# Interface substitutions in a minibinder against a UspA domain-containing protein

The target was a UspA domain-containing protein from Desulfobacterales.

Target sequence: MKILVGYNASSSAQRALSLACEMAKNKANAFVYVVTSMEGGSNETIEDIRKVEEKLQEGKDFLLKEHVACEAVQLARGLSPGEDLVKFAQENGVEHIFLGIQKKSRTQKLLLGSTAQFIILKGPCPVTTTK

Starting binder sequence: SLPPDDIEFKPPKQLDNGKYFVAEAETSDGIRYAVMDKDGNLIEVDDKDSWETEEEAIAKMKELQ

Structure prediction before any mutation:
């Protein structure tokens, strides 16, 4: 089972990673992609790229410590984060996506950001959001 | 069985020839239904963006017509 975690080292993304880890432990031949989309903006520096790589490696190390097969992926394809993750999920046969989100209100509102909404709408598989 | 902050969305089902989509969301409070437009925006009525049945969610979407 191939799993994707949208990752930016936020607390909600770290919780998404933990949920992906738990799913992977309960599936035969599970594989987790830990993925960050660099929008390819004109102002990205070498330092910005290194910081992302460090955070991705921390996520990968968490999974490796738990004996979960995984890969850290930094995407820089000139796509929005939603498009990048959907395309990556399609290309790699991803069967579940985990995303961290921020939640403002708790009364009968799902409180999805535009990236999460796009991934839920266009993605090839179920999506679990967490905070 | 889900923790309070965790929501699982199934791939949405097409409505009205792809003008809208209905999404099923499993939450700690049970299954809820939301309607998305073709750009992924959730339909919101009376400060709610999800309902307890698919039929109710679709009816709320139609109130915006």
């Amino acid at each position: 089972m191939k799993i994707l975690v949208g990752y930016n080292a936020s607390s909600s993304a770290q919780r998404a990673l933990s949920l992906a880890c738990e799913m992977a432990k309960n599936k035969a031949n599970a594989f987790v992609y830990v993925v960050t989309s660099m929008e390819g903006g004109s102002n990205e520096t070498i330092e910005d790229i290194r910081k992302v790589e460090e955070k991705l490696q921390e996520g990968k190390d968490f999974l490796l410590k738990e004996h979960v097969a995984c890969e850290a992926v930094q995407l820089a394809r000139g796509l929005s984060p939603g498009e990048d993750l959907v395309k990556f999920a399609q290309e790699n046969g991803v069967e579940h996506i985990f995303l961290g989100i921020q939640k403002k209100s708790r009364t009968q509102k799902l409180l999805l950001g535009s990236t999460a909404q796009f991934i839920i709408l266009k993605g090839p598989c179920p999506v679990t959001t967490t905070k | 069985s889900l923790p309070p902050d965790d929501i699982e969305f199934k791939p949405p089902k097409q409505l009205d020839n792809g003008k809208y989509f209905v999404a099923e969301a499993e939450t700690s409070d049970g299954i809820r239904y939301a309607v998305m437009d073709k750009d992924g925006n959730l339909i919101e009525v009376d400060d709610k963006d999800s309902w307890e049945t698919e039929e109710e969610a679709i009816a709320k979407m139609k109130e915006l017509q």

All structures and effects on binding described here came from computational prediction, and none was measured in a laboratory.

## Binder loops facing target Pro126 and Leu110

The first design carried P11A, replacing a binder loop proline that rested against target Cys125 and Pro126. Predicted affinity fell sharply, and the starting design was retained. Ala11 kept no consistent contact with the target, suggesting that the proline ring had supplied useful packing, loop rigidity or both.

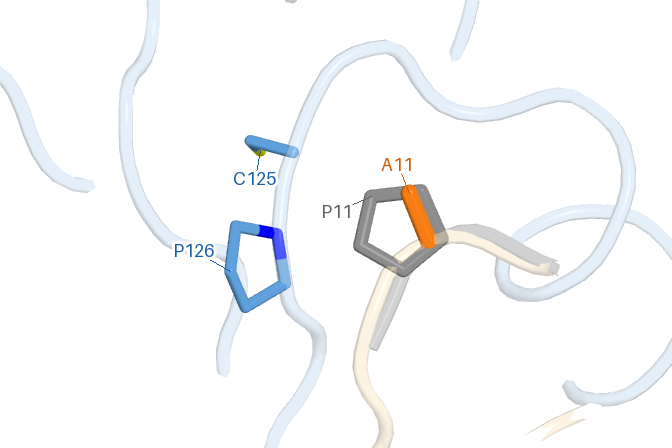
P11A beside target Cys125 and Pro126, with the old side chain in gray, the new one in orange and target residues in blue. The close-ups each come from a single predicted structure, whose polar contacts are dashed; the discussion ignores those that don't recur across predictions.

L42N exchanged a loop leucine that lay against target Leu110 for asparagine. This was predicted to weaken binding greatly relative to the starting design. The variant could not be placed reliably on the target, so its contacts were unknown, but a polar amide was probably a poor partner for leucine.

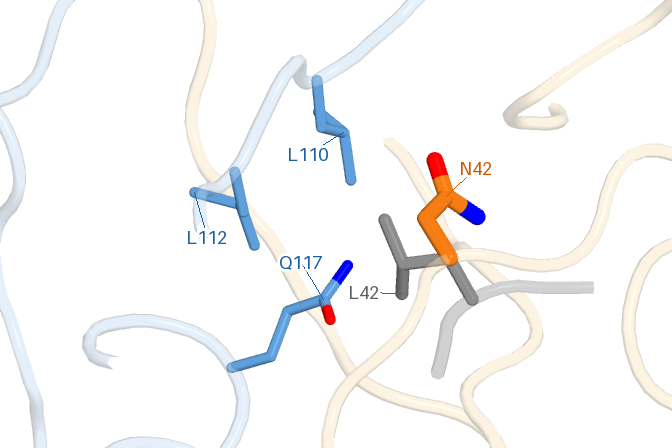
L42N laid onto the earlier design's pose, with target Leu110, Leu112 and Gln117.

S1Q+L42F changed the same leucine beside target Leu110, along with the binder's N-terminal serine, which had no lasting contact. Predicted affinity rose, and this became the best design so far. Gln1 formed no lasting contact either, whereas Phe42 touched both Leu110 and Gln117 of the target. New hydrogen bonds joined the backbone of binder Gly40 to target Gln117, and binder Asp49 to the backbone of target Lys109. The larger ring plausibly covered more surface, although this design did not separate the substitutions.

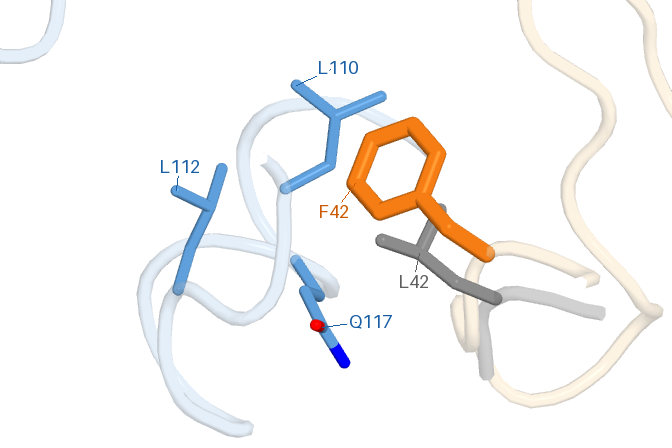
L42F with target Leu110, Leu112 and Gln117.

## The first binder strand and the target's C-terminal strand

D6T altered a residue in the binder's first strand that hydrogen-bonded to target Thr130. The substitution was predicted to strengthen binding and was carried forward, making S1Q+D6T+L42F the best design so far. Thr6 kept the hydrogen bond and also packed against Thr130. Binder Asp5 gained a backbone hydrogen bond with target Lys131 and shifted its packing to target Lys104. At target Lys109, a salt bridge from binder Glu44 appeared while the hydrogen bond from binder Asp49 was lost. Threonine favors extended conformations and may have steadied the strand pairing.

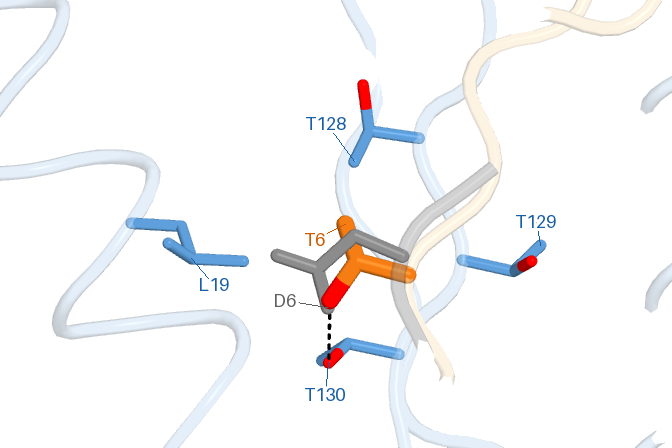
D6T with target Leu19, Thr128, Thr129 and Thr130.

Further along the strand, E8A shortened a glutamate that leaned on target His96. Predicted affinity was essentially unchanged, and the substitution was not kept. Ala8 only grazed target Val127 and Thr128, so the histidine contact apparently contributed little.

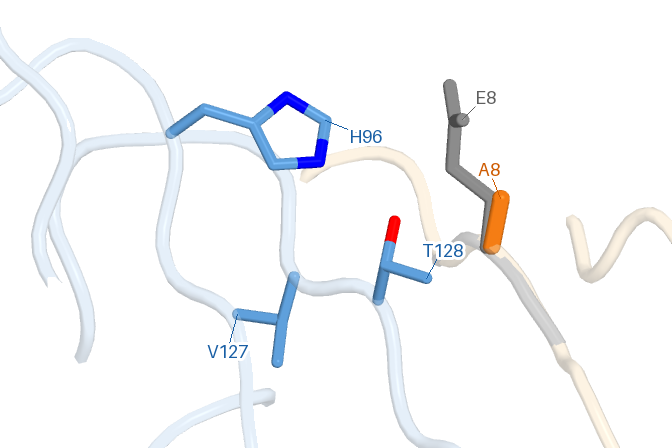
E8A with target His96, Val127 and Thr128.

D5I+E8F made two acidic binder positions hydrophobic. Asp5 had touched target Lys104 and paired with the backbone of target Lys131, while Glu8 had touched target His96. A large drop in predicted affinity followed. Ile5 kept the backbone bond and packed against Lys131, and Phe8 met target His96 and Pro126. These contacts did not explain the loss, which could not be assigned to either substitution.

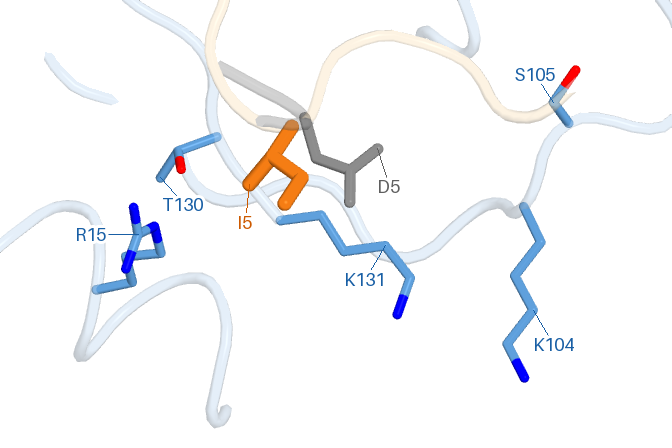
D5I with target Arg15, Lys104, Ser105, Thr130 and Lys131.

F9M replaced a strand phenylalanine that sat among target Leu110, Leu112 and Ile120 and shared a backbone hydrogen bond with target Val127. Binding was predicted to stay about the same, and Phe9 was retained. Met9 preserved the backbone bond and the Ile120 contact but lost the leucines. A flexible hydrophobic side chain seemed sufficient here.

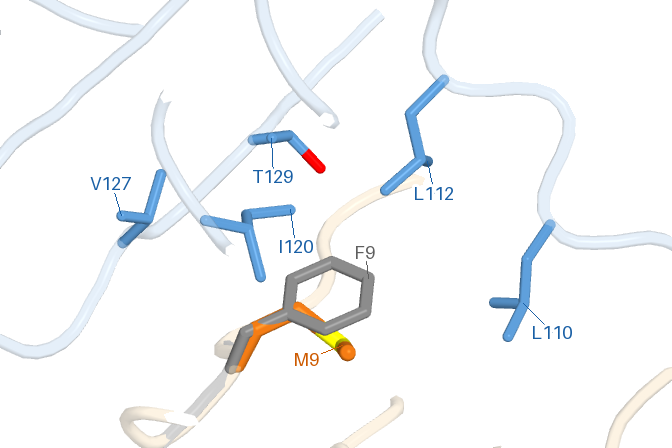
F9M with target Leu110, Leu112, Ile120, Val127 and Thr129.

## Positions near target Leu121 and Leu19

D37M was made at a binder loop position that only brushed target Leu121. Predicted affinity held level, so the best design so far stood. Met37 was just as marginal a contact and probably buried little surface. Hydrogen bonds appeared from the backbone of binder Pro4 to target Arg15 and from binder Asn41 to target Gln117, without evident benefit.

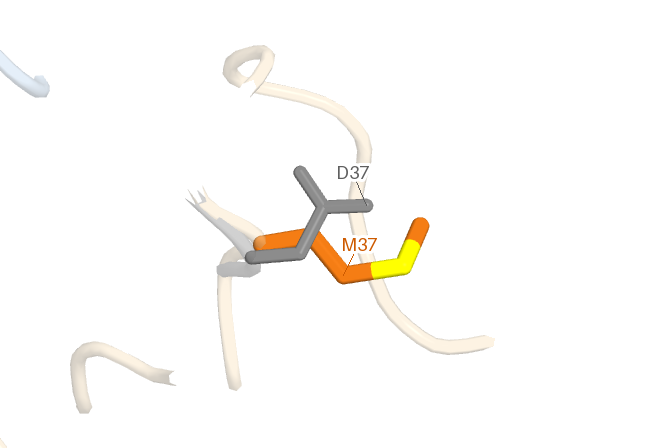
D37M, with no target residue near enough to be drawn.

T6I removed the hydroxyl from the strand residue that hydrogen-bonded to and packed against target Thr130. This made no appreciable difference to predicted affinity, and threonine stayed. Ile6 contacted Leu19 on a target helix instead. Hydrophobic packing may have offset the lost bond, or the beta-branched shape common to both residues may have mattered more than either contact.

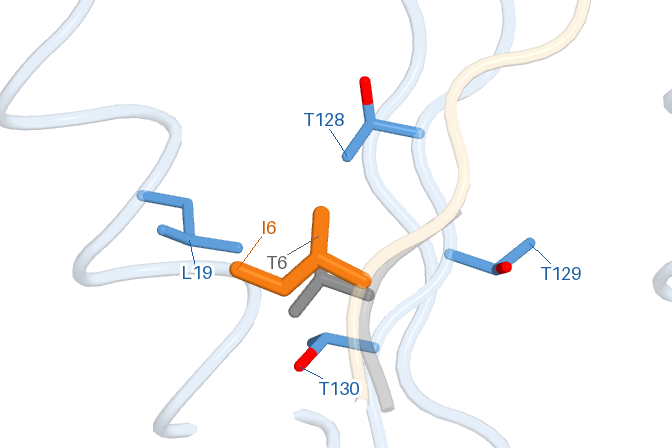
T6I with target Leu19, Thr128, Thr129 and Thr130.

In the binder's second strand, F21W enlarged a ring that rested on target Leu121. The design was predicted to bind about as well as the best design so far and was not adopted. Trp21 touched the same leucine, and its extra bulk apparently found no further partner.

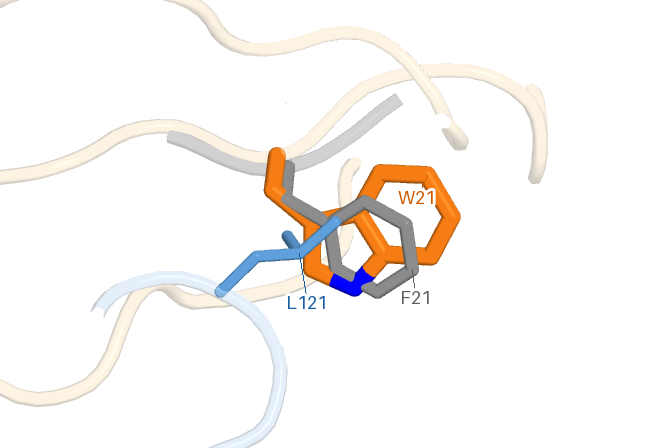
F21W with target Leu121.

P12T replaced a loop proline lying against Ile120 and Leu121 of a target helix. Predicted affinity hardly moved, and the proline was kept. Thr12 still touched Ile120 and formed a hydrogen bond to the backbone of Leu121, which may have compensated for the lost ring packing.

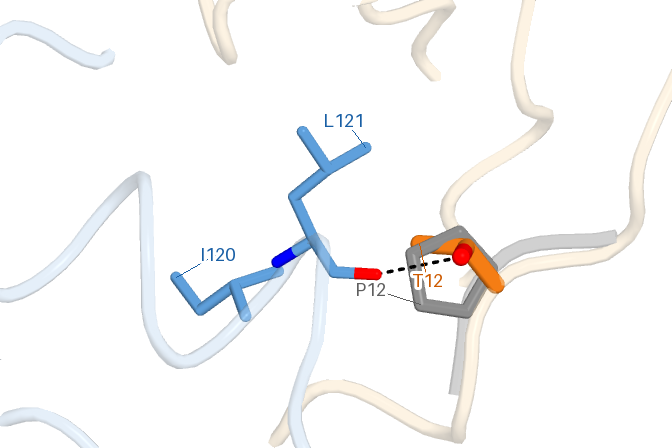
P12T with target Ile120 and Leu121.

## The paired strands and neighboring side chains

I7N+F9K introduced polar side chains at strand positions whose backbones bonded to target Thr129 and Val127, respectively. Binder Phe9 had also contacted target Leu110, Leu112 and Ile120. The pair was predicted to weaken binding severely, and no dependable bound arrangement emerged. Placing a charged lysine in that hydrophobic patch was a likely cause, though neither substitution was tested alone.

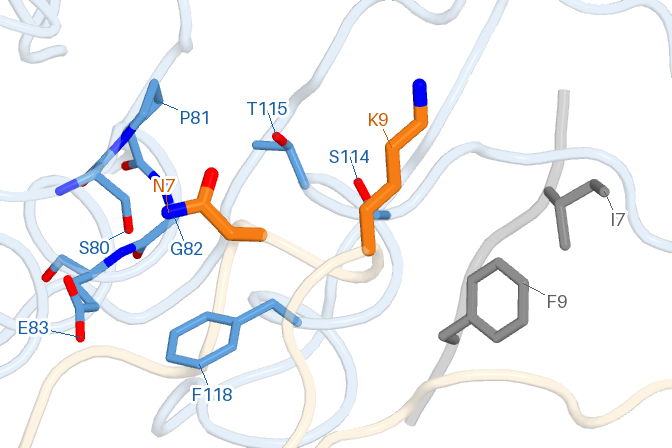
I7N+F9K laid onto the earlier design's pose, with target Ser80 to Glu83, Ser114, Thr115 and Phe118.

I7K+E8S again changed the isoleucine paired with target Thr129, this time with the glutamate beside target His96. Predicted affinity remained comparable, and neither substitution was carried forward. Lys7 maintained the backbone bond and reached target Leu110, while Ser8 hydrogen-bonded to and touched target Thr128. Binder position 7 thus seemed to act mainly through its backbone, which added to the suspicion on F9K in the preceding design.

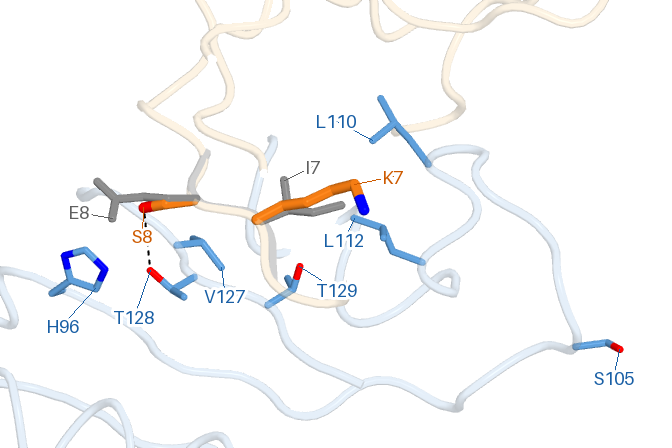
I7K+E8S with target residues including His96, Leu110, Thr128 and Thr129.

T6I+F42L combined replacement of the threonine at target Thr130 with a return to leucine at binder position 42. In the best design so far, Phe42 contacted target Leu110, Leu112 and Gln117. Predicted affinity fell. Ile6 again met target Leu19, and Leu42 touched Leu110 and Leu112 but did not reach Gln117. Because T6I alone had been neutral, the loss most likely reflected removal of the aromatic ring.

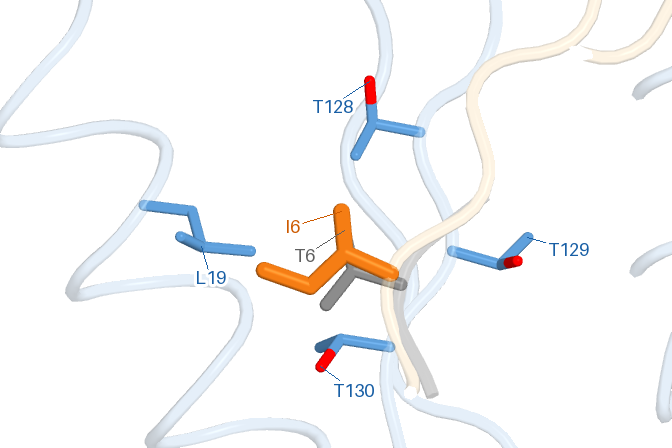
T6I, from T6I+F42L, with target Leu19, Thr128, Thr129 and Thr130.

## The interface rim and the target loop around Gln108

D5E+R32L lengthened the aspartate beside target Lys104 and Lys131 and replaced an arginine in the binder's third strand that skimmed target Gln108. No clear change in binding was predicted, and the pair was set aside. Glu5 retained the backbone bond to Lys131 and packed against it, while Leu32 made only glancing contact with target Lys109. Binder Glu44 traded its salt bridge with Lys109 for a hydrogen bond to Gln108, suggesting that these polar contacts were interchangeable.

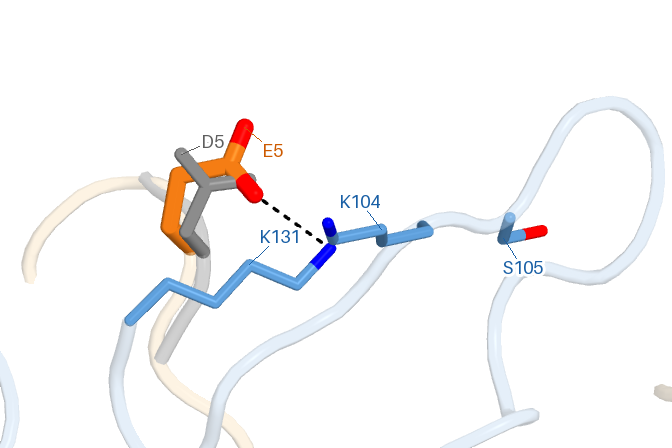
D5E with target Lys104, Ser105 and Lys131.

K38Y put an aromatic ring in place of a loop lysine that scarcely reached target Leu121. Predicted affinity fell steeply. The backbone of Tyr38 hydrogen-bonded to target Gln117, but binder Pro12 lost contact with target Ile120, and binder Met36 with Gln117. The binder may have shifted against the target helix, although the contacts did not clearly account for so large an effect.

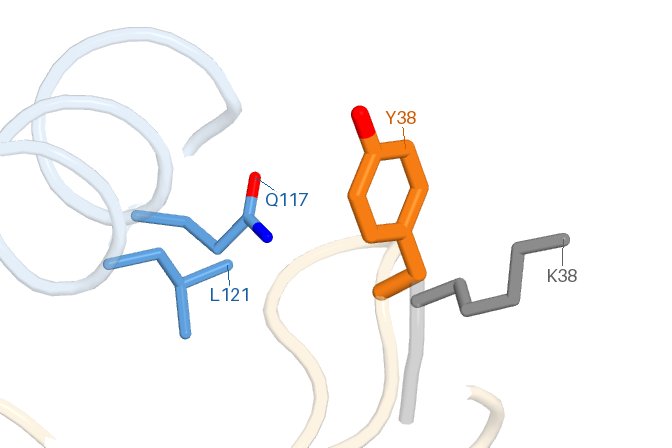
K38Y with target Gln117 and Leu121, the old binder laid onto the new pose.

R32L was then examined alone, again replacing the arginine at the fringe of target Gln108. It left predicted affinity much as it was and was not retained. Leu32 made slight contact with target Lys109, and the salt bridge from binder Glu44 to that lysine again disappeared. Neither the arginine nor the salt bridge appeared essential.

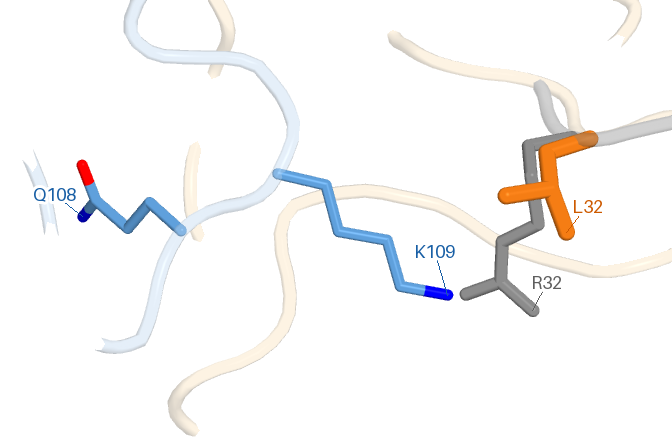
R32L with target Gln108 and Lys109.

E8P placed proline in the binder's first strand, where glutamate had touched target His96. The substitution was predicted to weaken binding. Pro8 lightly contacted target Val127 and Thr128, just as the tolerated alanine had. The cost therefore probably came from proline's constrained backbone and missing amide hydrogen, both ill suited to a strand.

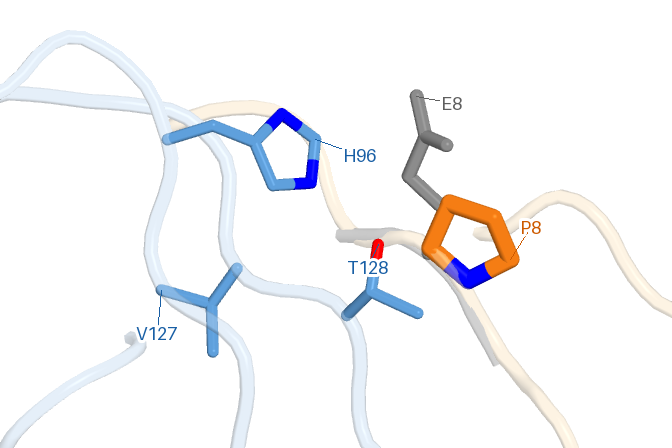
E8P with target His96, Val127 and Thr128.

M36T+D49T changed two separate binder sites. Met36, in the third strand, had lain across target Gln117, Ile120 and Leu121. Asp49, in a loop, had touched target Lys109 and Leu110 and hydrogen-bonded to the backbones of target Gln108 and Leu110. Predicted affinity was about equal to that of the best design so far, which was kept. Thr49 preserved those hydrogen bonds and the Lys109 contact, whereas Thr36 hardly reached Leu121. New contacts from binder Asp29 and Arg32 to target Thr107 may have balanced the lost packing.

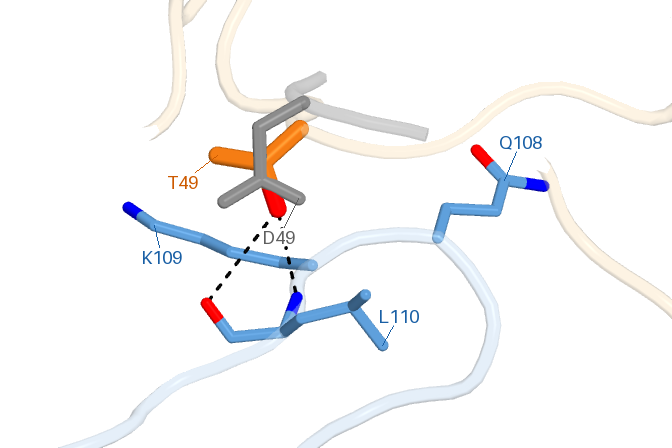
D49T with target Gln108, Lys109 and Leu110.

## What the target wants from a binder

The best design overall was S1Q+D6T+L42F. Its predicted affinity was far above that of the starting design, and its interface was modelled with confidence.

Final binder sequence: QLPPDTIEFKPPKQLDNGKYFVAEAETSDGIRYAVMDKDGNFIEVDDKDSWETEEEAIAKMKELQ

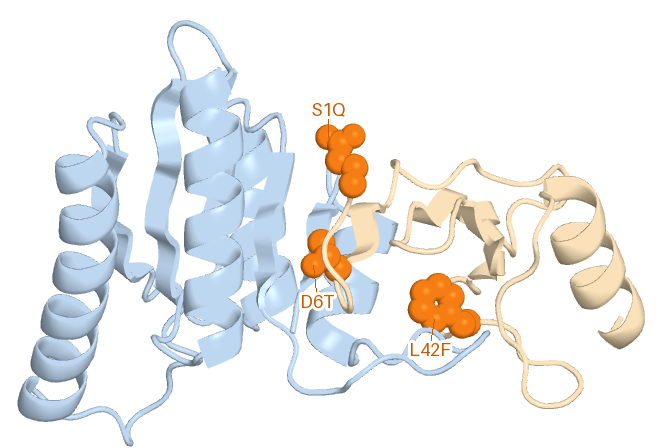
The final complex, with the target in pale blue, the binder in pale orange and side chains that differ from the start as orange spheres.

The predictions favored a binder strand whose backbone at positions 5, 7 and 9 paired with target Lys131, Thr129 and Val127. Position 6 did best with a beta-branched residue, either threonine or isoleucine. Position 7 accepted lysine, and position 8 accepted small side chains.

Beside that strand, the predictions favored hydrophobic cover for target Leu110, Leu112 and Ile120. This meant phenylalanine or methionine at binder position 9, and phenylalanine over leucine at position 42, where the ring also reached target Gln117. Binder Pro11 was worth preserving against target Cys125 and Pro126. Binder positions 12, 21, 36 and 49 tolerated the replacements tried, with position 49 keeping its hydrogen bonds to the backbone of the target loop.

The changes to avoid in the binder, by these predictions, were alanine at 11, asparagine at 42, proline at 8 and tyrosine at 38, together with the combinations I7N+F9K and D5I+E8F. Hydrophobic side chains at the marginal positions 32 and 37 brought no predicted gain.